The target was a LON peptidase substrate-binding domain-containing protein from Nitrobacteraceae, possibly just one domain of it.

Target sequence: MPINAEYRGPGDLPEVIPVFPLPGALLLPRGQMPLNIFEPRYLSLVDDSLRDGHRLIGMIQPDFSHSRDEAKPALFRVGCVGRITQLAEAGDGRYILELTGISRFKVIEELTVLTAYRQCKVDYFPYLDDFTARK

Starting minibinder: DDDLKLKAEIGENGEVRLKVTYEDDDGEERVKKLHSEQLLPFLQNLKNSDEERAKKILKKIQKLYQLILENITPPKPKTIKIEL

Backbone model:
């Protein structure tokens, strides 16, 4: 997917995206969010996204009040997908990146996957207004 | 009796700024203004000294975030003010 991809509607986004449940981080459409990626599972997320993915990360809040496992908490229902718009490798193998928010999404279901990072099927249609200003 | 207040401002480009108002152990009001990316470091530092307050702040912030996500109207962001 080219870096300058234009997002005109839900049809320009994948139905399945990797998610990054980061407490306290809020991404909104058009918003820019710097991230410092150091955990092995999220390094893999970025590597996979660059190699054969869409350069997209779904930001979502973890819900610890409905979870027994703090390492894999439940997810809130609404998040925002961002595109990796800047990326640099630190000298120690970490990534420093910037996400630019594209569209909000509602989680339809979390998939059972072999990757260390989580993946969700999502619905963008409740938030069509997120695409209007891009015309 | 609730000593924690949260406000959010959303800019035209989707940037999120938070104002956290709380009462410290001496009963004095403290105001912390943060960009959204600074929130997690702030909470992690607070968790080291006051884990229960950090959890309370995170829970209220997550509630605020869901209200923001459900109520914003791009491309003209609106300030959402919630006092908790």
């Amino acid at each position: 997917m080219p870096i300058n991809a234009e997002y005109r509607g839900p049809g320009d986004l994948p139905e399945v995206i990797p998610v990054f449940p980061l407490p306290g981080a809020l991404l909104l459409p058009r918003g820019q969010m710097p991230l410092n990626i150091f955990e092995p599972r999220y390094l893999s997320l970025v590597d996979d996204s660059l190699r054969d993915g869409h350069r997209l990360i779904g930001m979502i809040q973890p819900d610890f009040s409905h979870s027994r496992d703090e390492a894999k908490p439940a997810l809130f229902r609404v998040g925002c997908v961002g595109r990796i718009t800047q990326l640099a490798e630190a000298g120690d193998g970490r990534y420093i990146l910037e996400l630019t928010g594209i569209s909000r999404f509602k989680v339809i279901e979390e998939l059972t996957v072999l990757t260390a990072y989580r993946q969700c099927k999502v619905d963008y249609f409740p938030y069509l207004d997120d695409f209007t200003a891009r015309k | 009796d609730d000593d924690l207040k949260l406000k959010a401002e959303i800019g035209e480009n989707g940037e999120v700024r938070l104002k956290v108002t709380y009462e410290d152990d001496d009963g004095e009001e403290r105001v912390k203004k943060l960009h959204s990316e600074q929130l997690l470091p702030f909470l992690q530092n607070l968790k080291n000294s006051d884990e229960e307050r950090a959890k309370k702040i995170l829970k209220k912030i997550q509630k605020l975030y869901q209200l923001i996500l459900e109520n914003i109207t791009p491309p003209k962001p609106k300030t959402i003010k919630i006092e908790l």

All structures and binding outcomes here were computed, and none was measured in the lab.

The first step combined E37K, L40F and I72A in the binder, whose Glu37, Leu40 and Ile72 had touched the target's Pro34, Leu22 and Arg104, respectively. Predicted binding worsened. Lys37 and Phe40 found no steady partner, and Ala72 made only a backbone hydrogen bond to Arg104. Losing side-chain packing at these scattered sites probably added up.

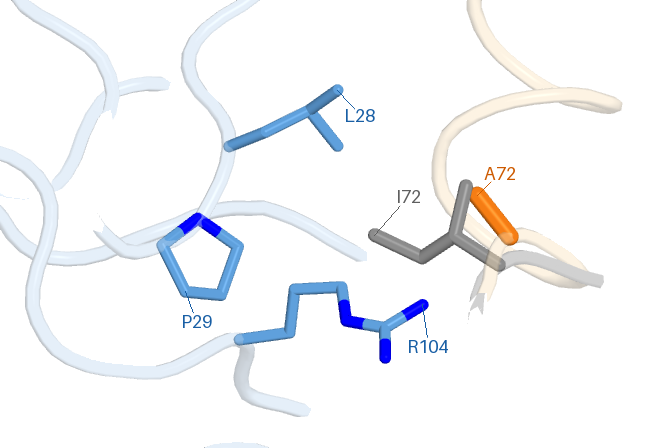
I72A beside the target's Leu28, Pro29 and Arg104, with the old side chain gray, the new one orange and target residues blue. Dashes in these pictures mark polar contacts in a single prediction; the text goes by what most predictions agree on, which may be fewer bonds.

Next came G14H, I72M and P74K. Gly14 had grazed the target's Leu28, Pro29 and Gly31, Ile72 had met Arg104, and Pro74 had skimmed Arg104, Asp129 and Asp130. According to the prediction, this variant bound about as well as the working design, still the starting sequence, which stayed. His14 hydrogen-bonded to Arg30 and the Pro29 backbone, and Met72 reached Leu28 and Pro29. Lys74 found no partner and Leu40 lost the target's Leu22, so gains and losses may have canceled.

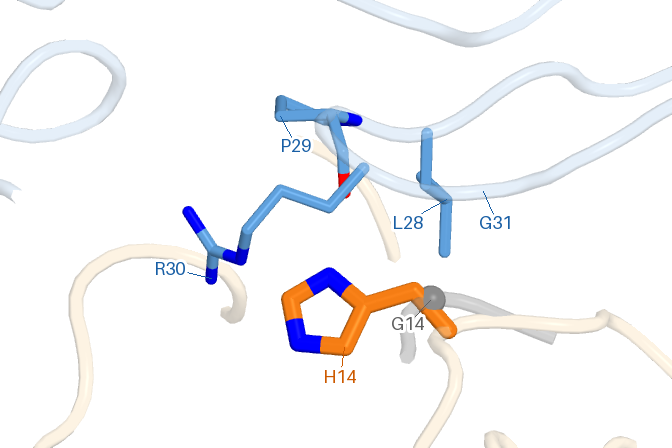
G14H near the target's Leu28, Pro29, Arg30 and Gly31.

V16I, L40F and Q62Y replaced residues touching the target's Leu26 and Leu28 (Val16), Leu22 (Leu40) and Phe76 (Gln62). Gln62 had also hydrogen-bonded to Gln61 and the Pro62 backbone. The combination was likely a major setback. The binder could not be placed reliably, perhaps because the larger side chains crowded the interface.

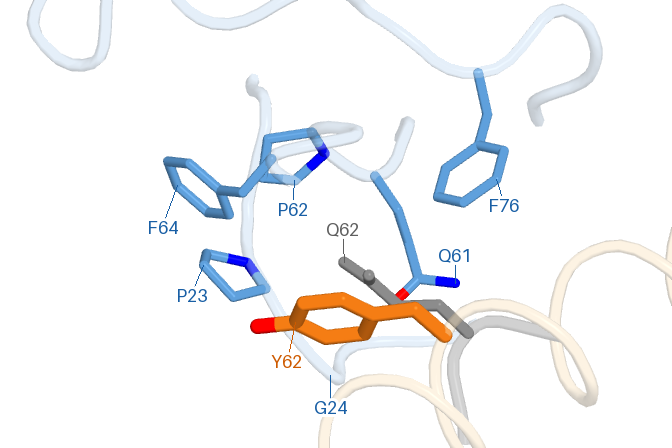
Q62Y near the target's Gln61, Pro62 and Phe76.

The following step made L39I, Q66N and P74I. Leu39 had rested on the target's Gly24 and Gln66 on Phe76, while Pro74 was only loosely engaged. Next to the working design, this variant was predicted to bind better, and it took over. Ile39 and Asn66 kept the old partners, while Ile74 settled against Pro29 and Arg104, and the binder's Glu12 backbone bonded to Arg30. The new nonpolar contact from the loop is a plausible, though unisolated, cause.

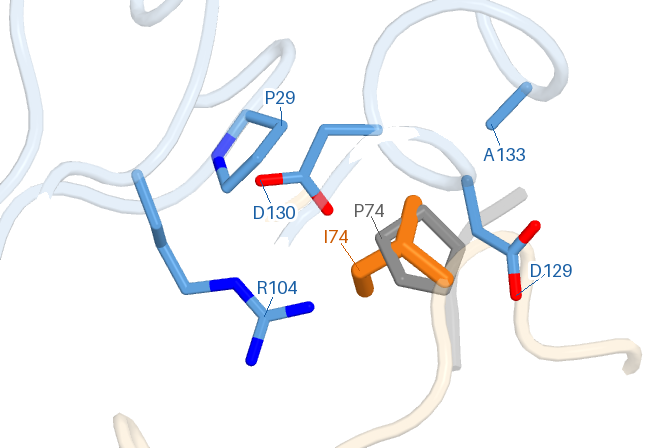
P74I near the target's Pro29, Arg104, Asp129 and Asp130.

E37Q, Q62N, Y65L and I72F came together. Glu37 had touched the target's Pro34, Gln62 had bonded to Gln61 and Pro62, and Ile72 now had only a backbone bond to Arg104. Tyr65 had lain against Gly24, Leu26 and Gln61, hydrogen-bonding to the Gly24 backbone. Upon these replacements, the modelled complex formed far less readily. The binder shifted, and although Phe72 gained Leu28 and Pro29, Asn62 lost Gln61 and Leu65 lost the bond to Gly24. Those polar links may have held the second helix in register.

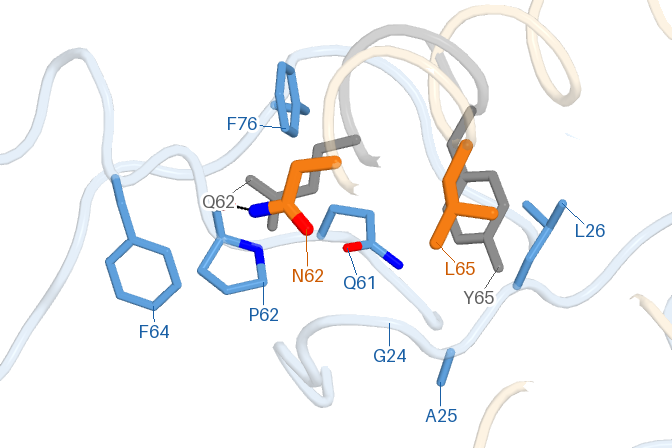
Y65L and Q62N near the target's Gly24, Leu26, Gln61 and Pro62.

Another step tried L43A, Q62T and I72F. Leu43 had no steady partner, while Gln62 and Ile72 had their bonds to the target's Gln61, Pro62 and Arg104. Predicted binding worsened sharply. Phe72 again reached Leu28 and Pro29. Thr62 touched Pro23, Gln61, Pro62 and Phe64 but made no hydrogen bonds, suggesting that packing could not substitute for glutamine's long polar reach.

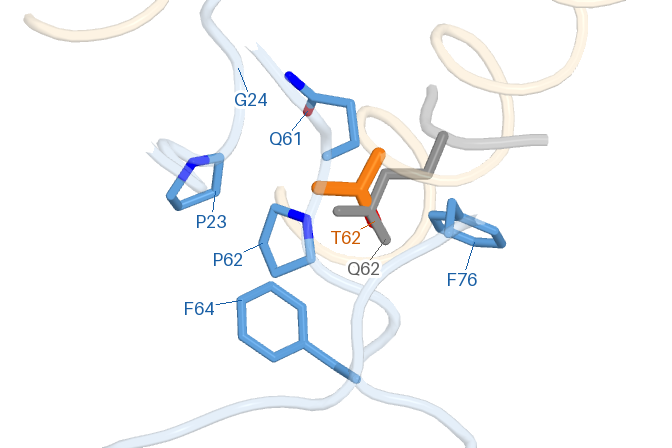
Q62T among the target's Pro23, Gln61, Pro62 and Phe64.

S36M, E37L and I68E followed. Ser36 had hydrogen-bonded to the target's Leu26 backbone, Glu37 had touched Pro34, and Ile68 had covered Leu26 and Leu28. The prediction had this variant binding far worse than the working design, with no dependable placement. Methionine lacks serine's hydroxyl, and a charged glutamate probably suited the target's leucines poorly.

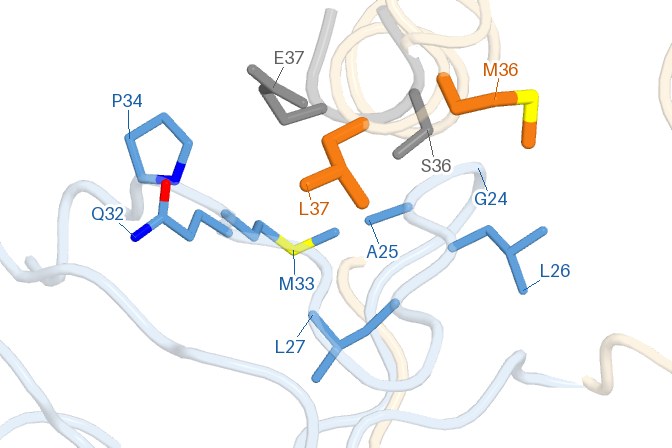
S36M and E37L, laid onto the earlier design's pose, near the target's Ala25, Leu26 and Pro34.

Then came I10A, Q62E, E70K and I72T, at positions contacting the target's Leu28, Gln61 and Pro62, Val78, and Arg104, respectively. Together they were likely a severe setback. No credible arrangement emerged. Alanine may have left Leu28 uncovered, and glutamate, though shaped like glutamine, cannot donate the hydrogen bond that a backbone carbonyl needs.

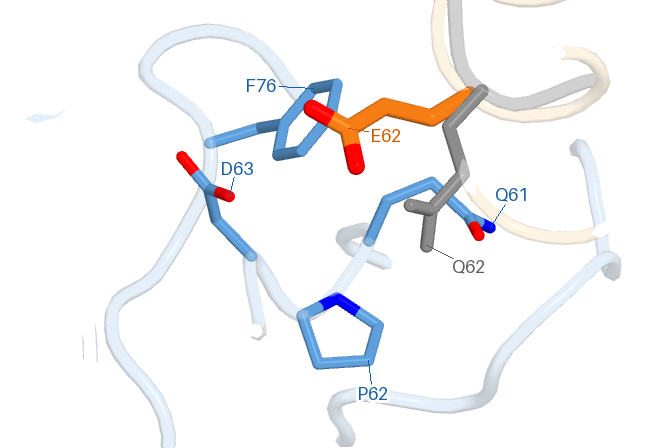
Q62E, laid onto the earlier design's pose, near the target's Gln61, Pro62 and Phe76.

The next step made G14A, L40V, I68P and T73V. Gly14 and Thr73 had only brushed the target, Leu40 had touched its Pro23, and Ile68 its Leu26 and Leu28. Compared with the working design, predicted binding was far weaker. The complex had no trustworthy structure. Pro68 was the main suspect, since proline disrupts a helix's backbone hydrogen bonds.

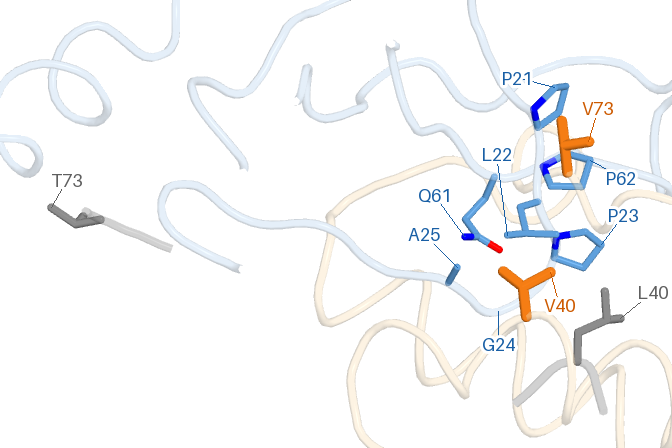
L40V and T73V, laid onto the earlier design's pose, with the target's Leu22, Pro23 and Gly24.

L40V and I72F were then joined by I80L. Leu40 had touched the target's Pro23, Ile72 had its backbone bond to Arg104, and Ile80 had no steady contact. With these replacements, the modelled complex formed more readily, and the variant became the working design. The binder shifted, with Val40 nestling against Leu22, Gly24 and Ala25, and Phe72 spreading over Leu28, Pro29 and Arg104. Leu80 stayed unengaged. Both Val40 and Phe72 had appeared in losing variants, so their companions there may have masked a better nonpolar fit.

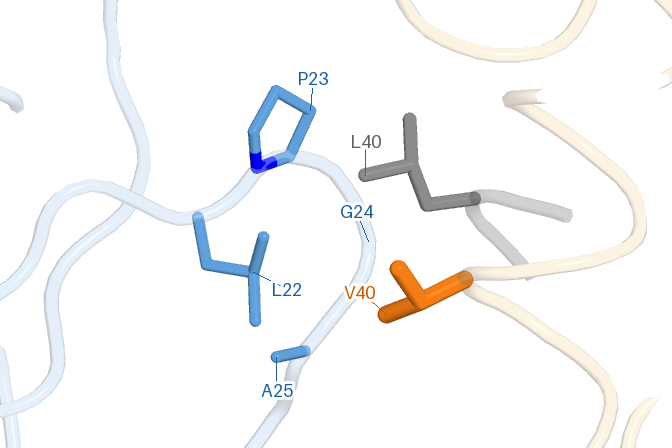
L40V beside the target's Leu22, Pro23, Gly24 and Ala25.

L4I, G14S, H35N and E37Q came next. Leu4 and His35 had no steady partners, Gly14 had grazed the target's Leu28 and Gly31, and Glu37 had just reached Pro34. Predicted binding improved, and all four were carried forward. Ser14 hydrogen-bonded to the Pro29 backbone and Gln37 lay against Pro34, while Ile4 and Asn35 remained unengaged. The small polar additions may have secured the interface's edges.

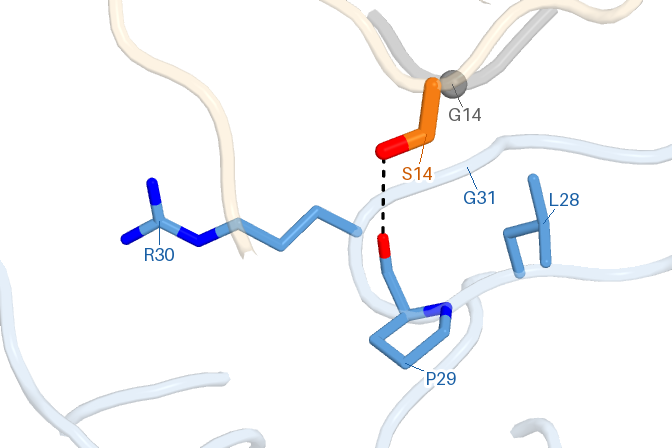
G14S near the target's Leu28, Pro29 and Gly31.

The step after that tried L43M, L58K and I68V. Leu43 had skimmed the target's Pro23 and Gly24, Leu58 had met Pro23 and Phe64, and Ile68 had covered Leu26 and Leu28. According to the prediction, the variant bound worse than the working design. Met43 gained contact and Val68 kept both leucines, but Lys58 lost its partners and the binder's Gln62 lost Gln61. Lysine was probably a poor match for the nonpolar rings.

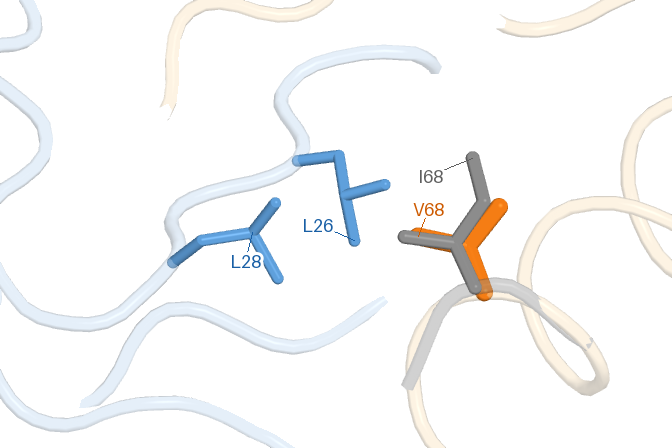
I68V against the target's Leu26 and Leu28.

S14Y, V40I and I74Y followed. Ser14 had bonded to the target's Pro29, Val40 had touched Leu22, Gly24 and Ala25, and Ile74 had met Pro29, Arg30 and Asp130. The set was likely a wash and was not kept. Tyr14 hydrogen-bonded to Arg30 and Tyr74 to Asp130, while Ile40 kept valine's partners. Lost packing at binder positions 39, 58 and 68 may have offset the new bonds.

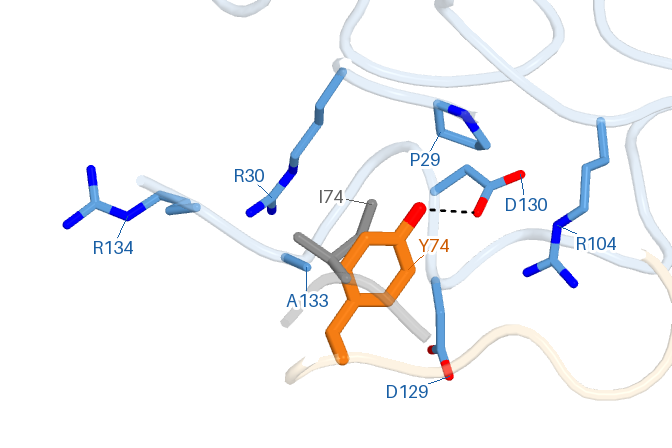
I74Y near the target's Arg30, Asp129, Asp130 and Ala133.

Next were L43I, F72M and I74L. Leu43 had lightly touched the target's Pro23 and Gly24, Phe72 had covered Leu28, Pro29 and Arg104, and Ile74 had met Pro29, Arg30 and Asp130. Next to the working design, this variant was predicted to bind far worse. Ile43 gained contact, but Met72's side chain held only Leu28, and Leu74 lost Arg30. Methionine had been tolerated earlier in place of isoleucine, but here it probably could not match the ring's coverage.

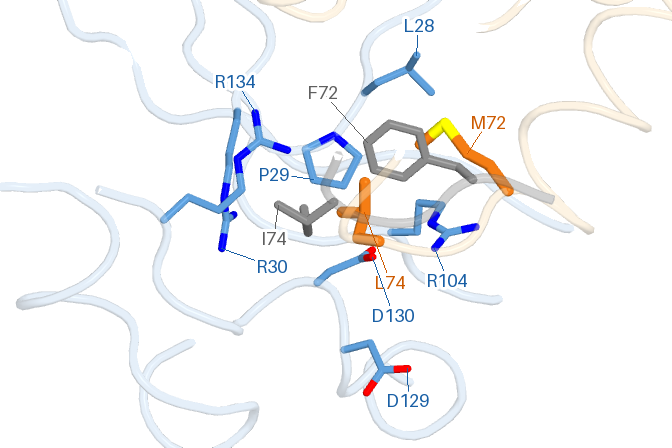
I74L and F72M near the target's Leu28, Pro29, Arg30 and Arg104.

Another step combined V40A, I68M, L69Q and P75E. Val40 had sat against the target's Leu22, Gly24 and Ala25, Ile68 against Leu26 and Leu28, and Leu69 against Leu26, Val78 and Arg104. Pro75 had no steady partner. After these replacements, the modelled complex formed much less readily. The binder shifted, Ala40 only grazed Pro23, Met68 lost Leu28, and Gln69 kept just its backbone bond to Arg104 alongside Leu26 and Val78. Thinner nonpolar packing was the likely cost.

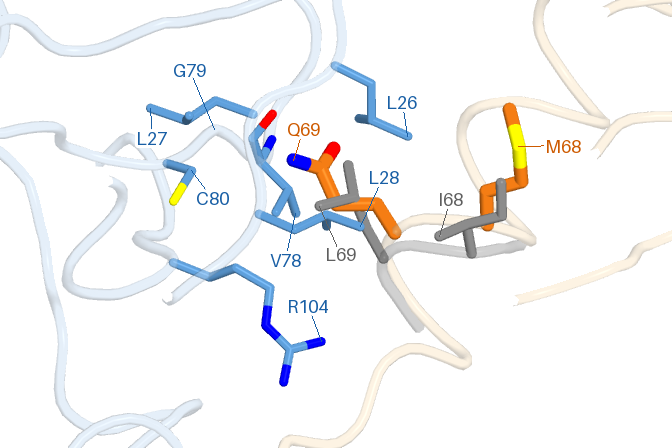
L69Q and I68M near the target's Leu26, Leu28, Val78 and Arg104.

Q62D, I74L and P75E altered the glutamine bonded to the target's Gln61 and Pro62, the isoleucine touching Pro29, Arg30 and Asp130, and an unengaged proline. Predicted binding worsened. Asp62 retained only Phe76, Leu74 lost Pro29, and Glu75 sat close to the target's Asp129. Both missing hydrogen bonds and repulsion between like charges could have contributed.

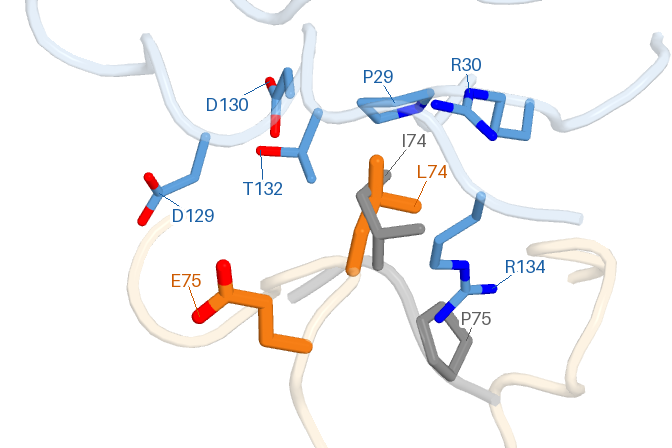
I74L and P75E near the target's Pro29, Asp129 and Asp130.

Then came I10V, Y65K and L69F. Ile10 had touched the target's Leu28, while Tyr65 and Leu69 had shared Leu26 and bonded to Gly24 and Arg104, respectively. The prediction put this variant far below the working design. It had no reliable binding position, perhaps because a charge and a bulky ring disturbed the packing around Leu26.

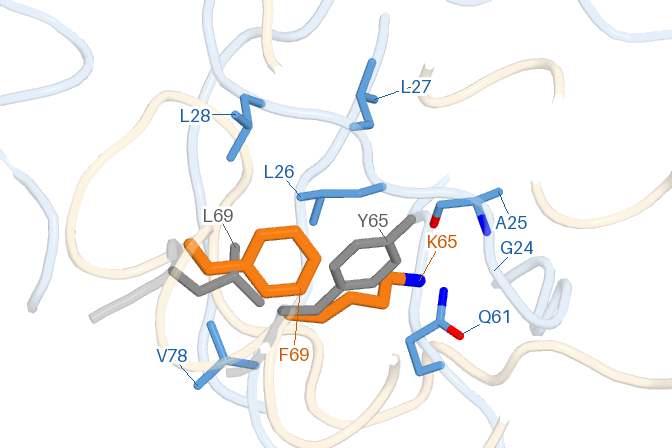
Y65K and L69F, laid onto the earlier design's pose, near the target's Gly24, Leu26 and Val78.

V40A, L58I, F72V and I74V changed the residues covering the target's Leu22, Gly24 and Ala25 (Val40), Pro23 and Phe64 (Leu58), Leu28, Pro29 and Arg104 (Phe72), and Pro29, Arg30 and Asp130 (Ile74). They were likely a large setback. Val74 kept its partners, but Ala40 and Ile58 largely disengaged, Val72's side chain held only Leu28, and the binder's Gln62 lost Gln61. The shorter side chains apparently could not span the gaps.

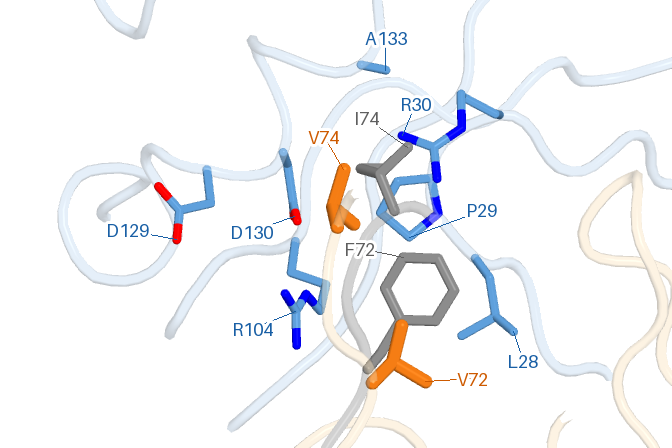
I74V and F72V near the target's Leu28, Pro29, Arg30 and Arg104.

The best design carried L4I, G14S, H35N, E37Q, L39I, L40V, Q66N, I72F, P74I and I80L. It was predicted to bind far better than the start, with a confidently modelled interface.

Final sequence: DDDIKLKAEIGENSEVRLKVTYEDDDGEERVKKLNSQQIVPFLQNLKNSDEERAKKILKKIQKLYNLILENFTIPKPKTLKIEL

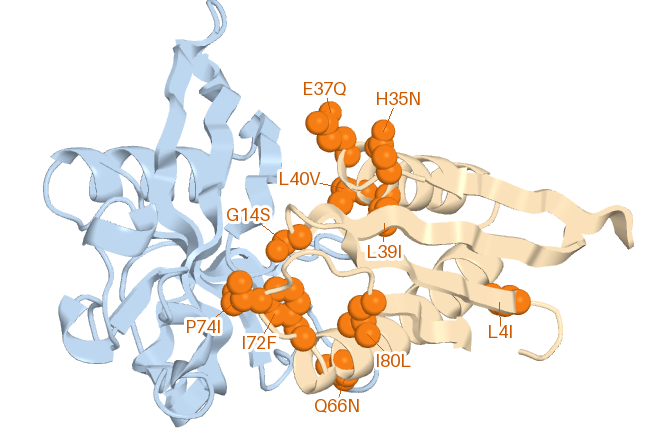
The final complex, with the target pale blue, the binder pale orange and side chains that differ from the start as orange spheres.

Because replacements always came in groups, the preferences at single positions are inferences. The predictions favor a binder that covers the target's stretch from Leu22 to Pro29 with well-fitted nonpolar side chains: Ile10, Val16, Ile68 and Leu69 around Leu26 and Leu28, valine or isoleucine at 40, and Leu58 against Pro23 and Phe64. In the binder's loop, they favor an aromatic ring at 72 and isoleucine at 74, with tyrosine tolerated there.

The predictions also favor keeping Gln62 and Tyr65 as hydrogen-bonding anchors, since every variant that replaced either fared worse, and a small polar residue such as serine at 14. They argue against alanine or phenylalanine at 40, charges at 58, 65 or 68, proline within the second helix, and an acidic residue at 75 beside the target's Asp129.